Engineer: The target is an LtfC/p132/Gp6 beta-sandwich domain-containing protein from Gordonia sp., and our binder is a nanobody.
Target sequence: MAGHRPAHEALILSRGADFVHSWTIADLDPDLDPAVVARIEFARNPATTAAVITTWTASEITARTIAFRQESAVCDALPAGLRYRLMLTVPQTGDDLDICLAVGNVHRIQ
Starting nanobody: QVQLQESGGGLVQAGGSLTLSCAVSGLISSLSAVGWFRQAPGKEREFVAAINLDVGTKYYTDSVKGRFTISRDNAKNTVFLQMNSLKPEDTAVYYCAAIRKDSYLRPMRPEAYAYWGQGTQVTVSS

Predicted complex (target, then binder):
């Protein structure tokens, strides 16, 4: 199995609105086992976790989907100029497997 | 060192609701997740739902998403499975189970679970 190519799509925030979104796992990587822990990492530089300024944890995970629900106050507090990464951690012997499933800009619509 | 006690099973008509409870006694801080499995006669035990005790992520098998809700009462060390819109296909023995923090956190895999309850029967009549 070759490395995963993350999906490229904007993460959309609207002032005053909750963030409610689900990714379908098969659309991202059809060969993946269901995620154990999934998160969205926000940073000005998407290259490393050292640049991560905040992280949202998935609210629900099924065999097919990864879902997030985040309160509007938390969404509104995010600074401008962010990128995000949708990250999956799969436990295994040795180091856990970290996979990037999606990346993009955070786009705020007023 | 950890014991799990299910309750709340029974007979219910299709379309009805039922709440299962899993009381966790012993060292709950040693656990990373609590989950529910079910086994119908002649079938393998299957994953239903789980909750990550640290971050609260909920996990569901596809056939119960939108109908079942897993939740936790932090004060009572109890995990609940609220089952709505029940179907005859939901008829099974339901087991509560738990994953140790020192195990791999694979909530949908029965092999990840070190502790198991005795099971409670749920029967959904048409």
Where is the site?

Analyst: It spans exposed strands and neighbouring loops. The nanobody's CDR2 and adjacent framework pair with the strand around target Ser59 and Ile61, while CDR3 covers the loops around target Asp33 and Pro91. Numbering is sequential along each chain, not an antibody scheme. All structures and binding changes here are predictions, not measurements. Each mutant is compared with its parent, the best design so far.

Engineer: M108L replaces a CDR3 methionine lying against target Pro34 and Thr62. Is that a predicted gain, loss or neutral?

Analyst: A loss. Leucine touches target Asp33 and Pro34 but leaves Thr62, perhaps lacking the reach.

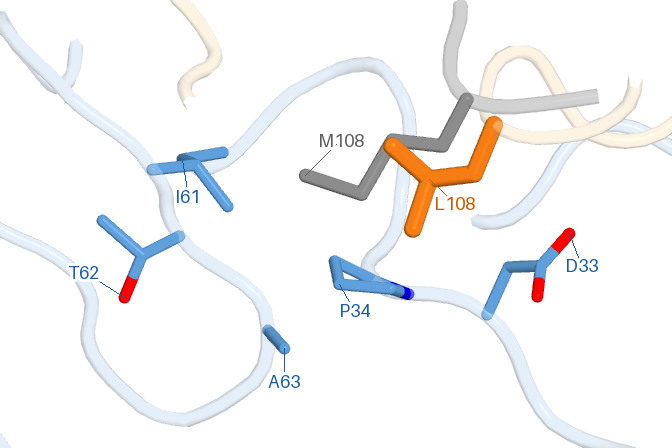
M108L near target Asp33, Pro34 and Thr62, with the old side chain gray, the new one orange and target residues blue. Each close-up shows one of several predicted models, with close polar atoms joined by dashes; the text follows the consensus of the predictions, so the two can differ.

Engineer: Binder Arg109 forms a salt bridge with target Asp33. Does R109K strengthen predicted binding?

Analyst: No, it about matches the parent. Lysine makes no lasting contact, so this bridge seems to contribute little.

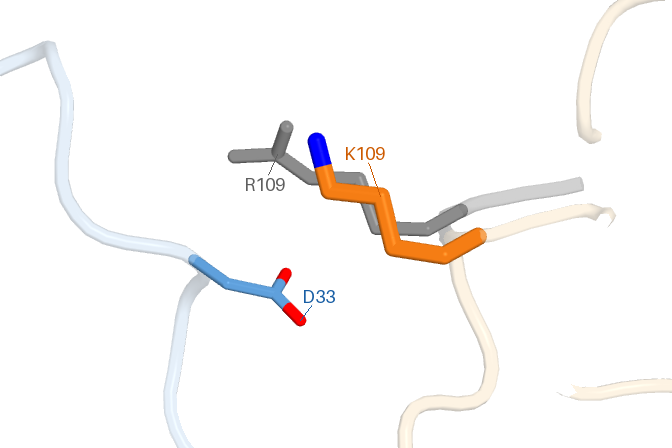
R109K beside target Asp33.

Engineer: Binder Pro107 rests on target Val36. How would you characterise P107F?

Analyst: Predicted binding is impaired, with no reliable placement on the target. Proline's compact ring may both fit Val36 and hold CDR3 in shape.

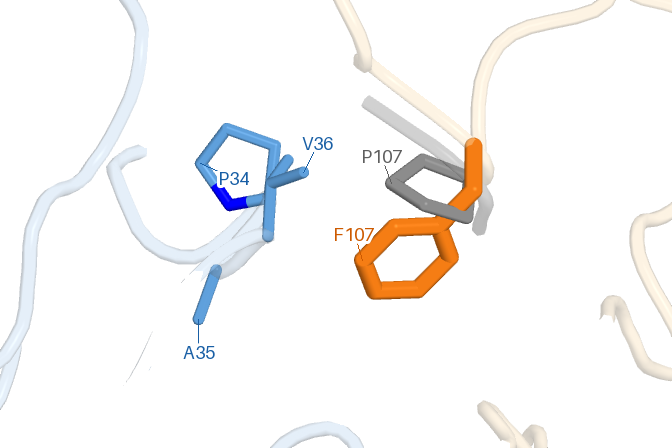
P107F near target Pro34, Ala35 and Val36.

Engineer: Tyr59 in CDR2 touches target Val36 and Ile61 and hydrogen-bonds to the Val36 backbone. Y59W: keep or toss?

Analyst: Toss; predicted binding worsens greatly and the docking becomes uncertain. Tryptophan is bulkier and lacks the hydroxyl, either of which could spoil the fit.

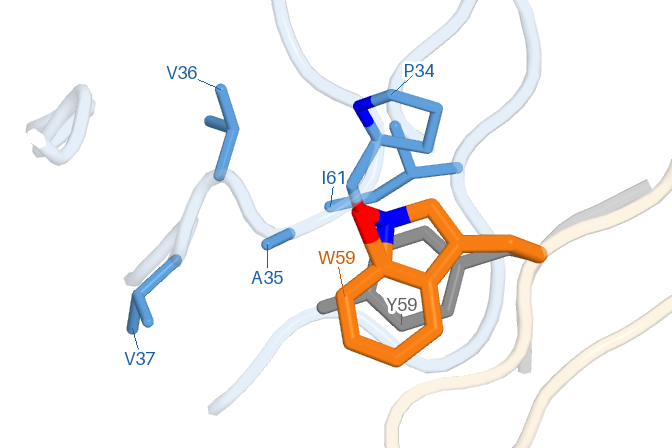
Y59W near target Val36 and Ile61.

Engineer: In G56Y/Y104D/R106P/P107I, binder Gly56 grazes target Ser59, Tyr104 lies along target Pro91 to Thr93, Arg106 pairs with target Asp33, and Pro107 meets target Val36. True or false: the mutant would favor binding.

Analyst: False; it is predicted to disfavor binding strongly, leaving no dependable pose. Moving a proline may distort CDR3, but no single replacement can be blamed.

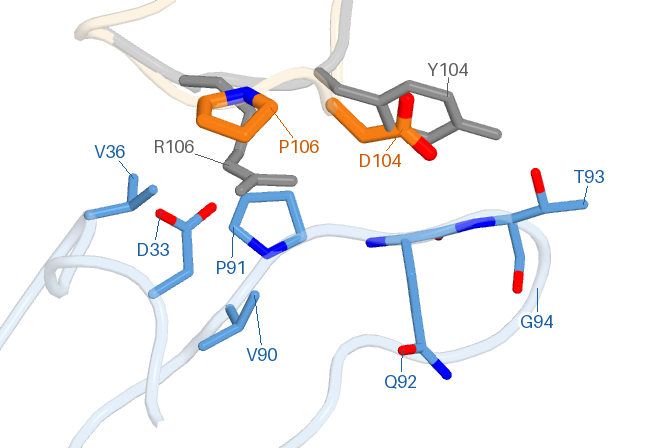
Y104D and R106P on the parent's pose, near target Asp33, Val36 and Pro91 to Gly94.

Engineer: Y59I replaces the tyrosine against target Val36 and Ile61. Might it bind more poorly?

Analyst: Yes, much poorer binding is expected, with no settled position. Greasiness alone seems insufficient without tyrosine's length and hydroxyl.

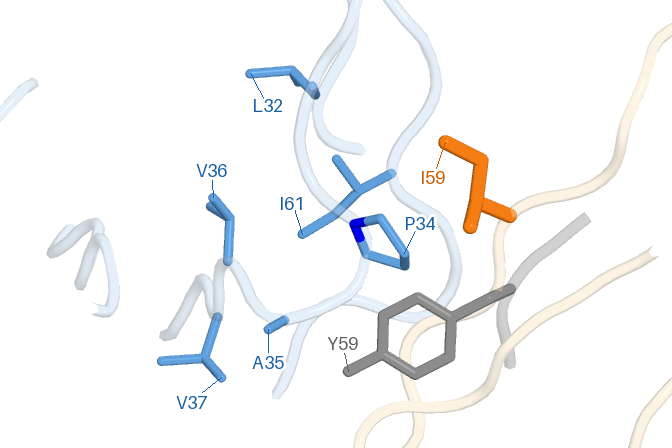
Y59I near target Val36 and Ile61.

Engineer: Binder Tyr104 contacts target Pro91, Gln92 and Thr93, hydrogen-bonding to Thr93's side chain and backbone. How do you label Y104F?

Analyst: Neutral for predicted binding, so the parent stays. Phenylalanine keeps the packing without the hydrogen bonds, suggesting they add little.

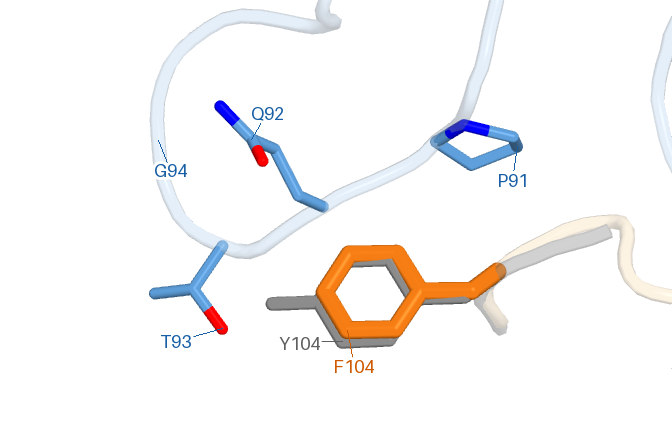
Y104F beside target Pro91 to Gly94.

Engineer: Asn52 in CDR2 only brushes target Val37. Does N52M bring stronger binding?

Analyst: No, predicted binding weakens sharply and the pose becomes doubtful. So faint a contact doesn't explain that; asparagine may support CDR2's shape.

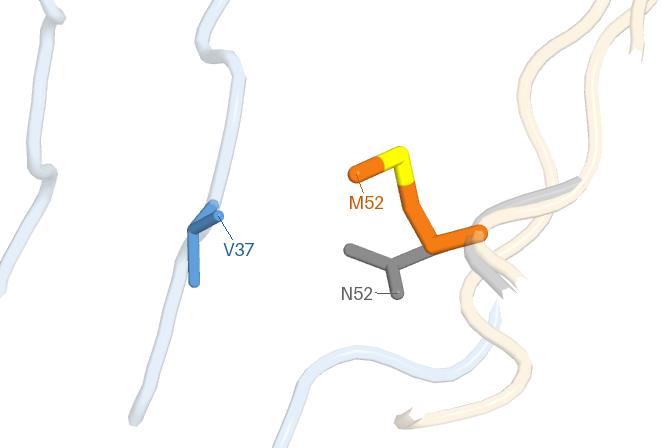
N52M on the parent's pose, beside target Val37.

Engineer: R106E replaces a binder arginine that pairs with target Asp33. Characterise the outcome.

Analyst: Severely impaired binding is predicted, without a credible pose. Glutamate probably puts repulsion where there was attraction.

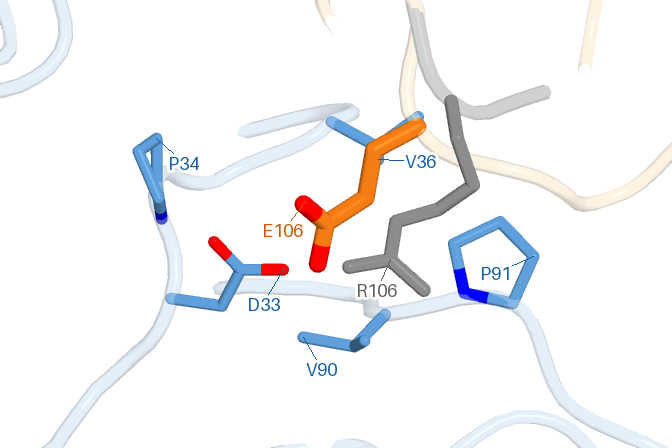
R106E on the parent's pose, near target Asp33, Val36 and Pro91.

Engineer: P107E replaces the proline on target Val36. Keep or toss?

Analyst: Toss; modelled binding falls steeply, and placement is unreliable. Besides freeing the loop, it may press a charge against a nonpolar side chain.

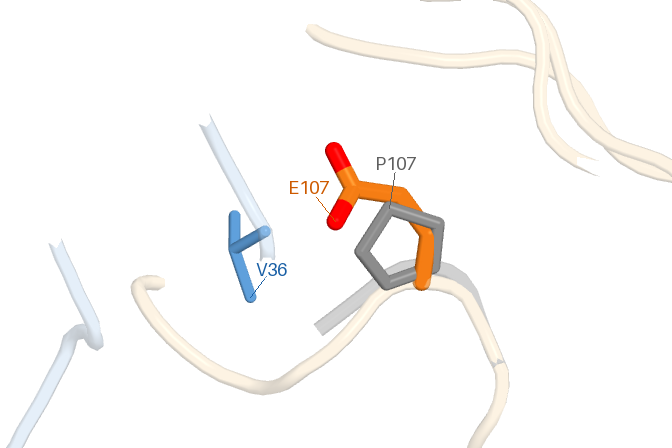
P107E on the parent's pose, beside target Val36.

Engineer: Y104D alone replaces the ring along target Pro91 to Thr93. True or false: it would favor binding.

Analyst: True, as predicted here, and it becomes the parent. Aspartate holds no consistent target contact, so its contacts don't explain the gain. The ring is apparently dispensable.

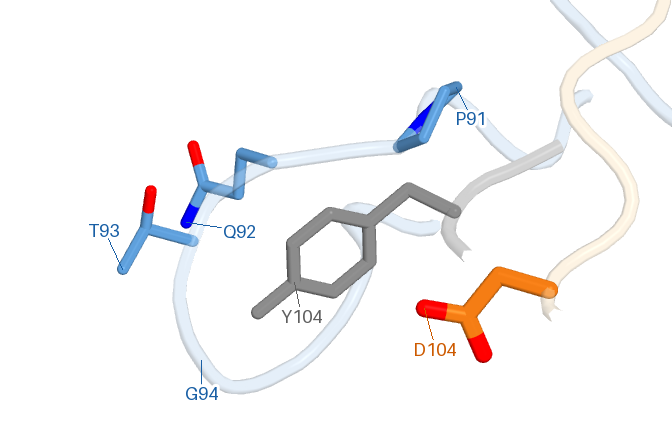
Y104D beside target Pro91 to Gly94.

Engineer: Consider V55S/K58Q/R106P/R109Y. Binder Val55 touches target Thr57, Lys58 pairs backbones with target Ser59 and Ile61, Arg106 now leans on target Pro91, and Arg109 bridges to target Asp33. Might this mutant bind more poorly?

Analyst: Yes, far poorer binding is expected, with no clear docking. Proline could strain CDR3, and two positive charges leave an acidic patch, but these effects aren't separated.

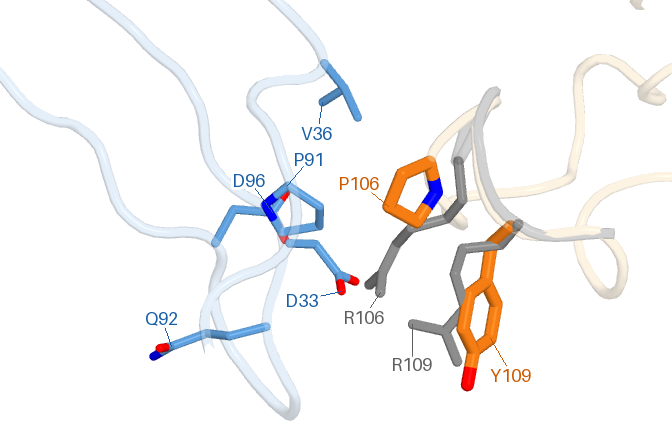
R106P and R109Y on the parent's pose, near target Asp33, Pro91 and Asp96.

Engineer: M108F replaces the methionine against target Pro34 and Thr62. Gain, loss or neutral?

Analyst: A predicted gain, carried forward with Y104D. Phenylalanine keeps both contacts. Its broad ring probably covers this patch better than methionine or the shorter leucine.

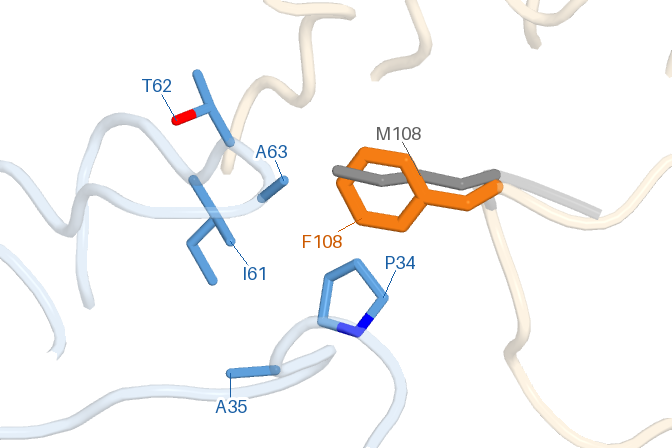
M108F near target Pro34, Ile61 and Thr62.

Engineer: Take G56R/T57N/Y59W/R106E. Binder Gly56 skims target Ser59, and binder Thr57 touches target Ile61 and hydrogen-bonds to the target's Ala58 backbone. Binder Tyr59 meets target Val36 and Ile61, while Arg106 touches target Pro91 and now pairs with target Asp96. Does the mutant bind more strongly?

Analyst: No, predicted binding is much weaker and the pose unresolved. Y59W and R106E each hurt alone, so this says little about the other two.

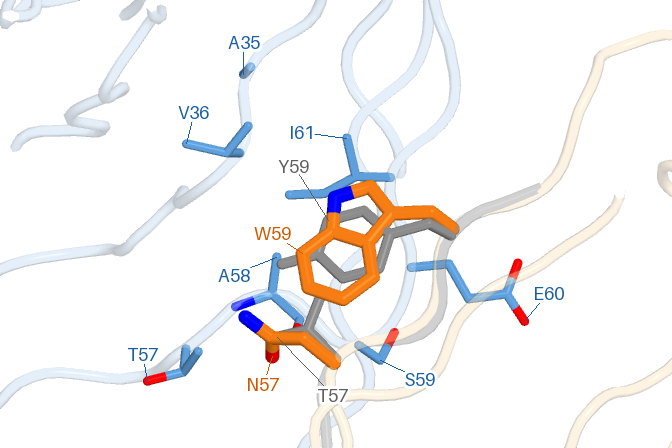
T57N and Y59W on the parent's pose, near target Val36 and Thr57 to Ile61.

Engineer: In Y59H/L105V/P107N/F108D, binder Tyr59 and Pro107 sit on target Val36, Leu105 grazes it, and Phe108 covers target Pro34 and Thr62. How would you characterise it?

Analyst: Predicted binding is greatly impaired, with no trustworthy placement. Three packing residues turn more polar together, plausibly dismantling the hydrophobic contact, though their shares are unknown.

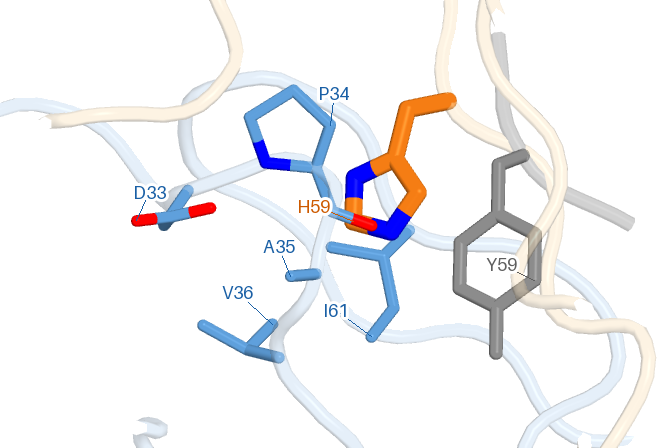
Y59H near target Pro34, Val36 and Ile61.

Engineer: In S29D/K58L/D104R/R106Q, binder Ser29 and Asp104 have no regular target partners, Lys58 pairs backbones with target Ser59 and Ile61, and Arg106 contacts target Pro91 and Asp96. Keep or toss?

Analyst: Keep; predicted binding improves, making this the parent. Binder Arg104 takes over the salt bridge to target Asp96 and hydrogen-bonds to the target backbone at Gln92 and Gly94. Binder Gln106 still touches target Pro91, Leu58 preserves the backbone pairing, and Asp29 stays out of contact. Relocating the positive charge may help, but the credit belongs to the set.

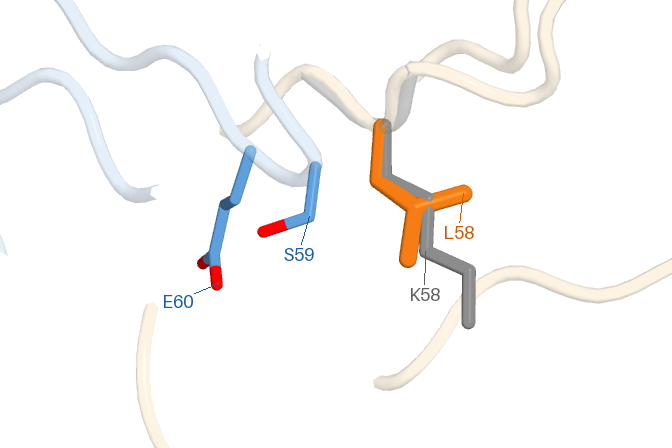
K58L beside target Ser59 and Glu60.

Engineer: Y59A replaces the tyrosine that still holds target Val36 and Ile61. True or false: it would favor binding.

Analyst: False; a large loss is predicted, and the docking turns uncertain. Alanine offers neither ring nor hydroxyl. With tryptophan and isoleucine also losing, tyrosine's particular shape and hydrogen bond seem to matter.

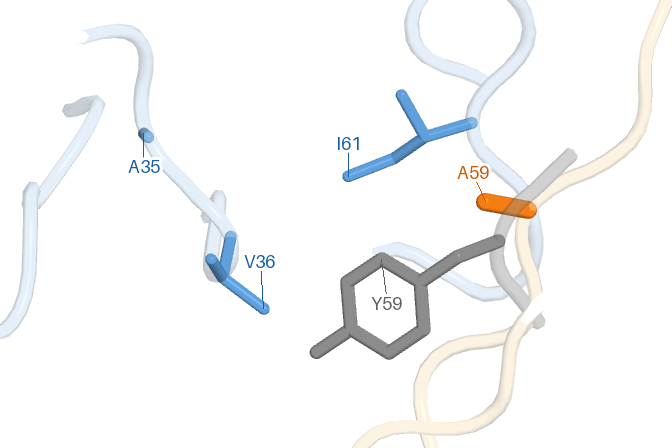
Y59A near target Ala35, Val36 and Ile61.

Engineer: Which design is best overall?

Analyst: S29D/K58L/Y104R/R106Q/M108F, relative to the start. Its predicted binding is far better, though confidence in the modelled interface is only moderate.
Final nanobody: QVQLQESGGGLVQAGGSLTLSCAVSGLIDSLSAVGWFRQAPGKEREFVAAINLDVGTLYYTDSVKGRFTISRDNAKNTVFLQMNSLKPEDTAVYYCAAIRKDSRLQPFRPEAYAYWGQGTQVTVSS

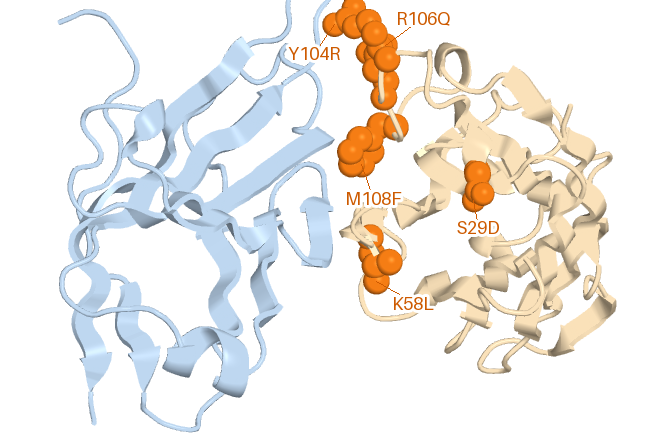
The final complex, with the target pale blue, the binder pale orange and side chains differing from the start as orange spheres.

Engineer: What does this target want from a binder?

Analyst: The predictions favor a hydrophobic centre: binder Tyr59 against target Val36 and Ile61, compact Pro107 on Val36, and aromatic Phe108 over target Pro34, Ile61 and Thr62. Alongside it, binder positions 58 and 60 pair with the target strand through their backbones, which accommodates lysine or leucine at 58.

Binder position 104 is permissive; the best design uses arginine there to reach target Asp96, with neutral glutamine at 106. The salt bridge from binder Arg109 appears optional. The predictions argue against replacing binder Tyr59 or Pro107, and against methionine at 52, leucine at 108 or glutamate at 106, near the target's aspartates.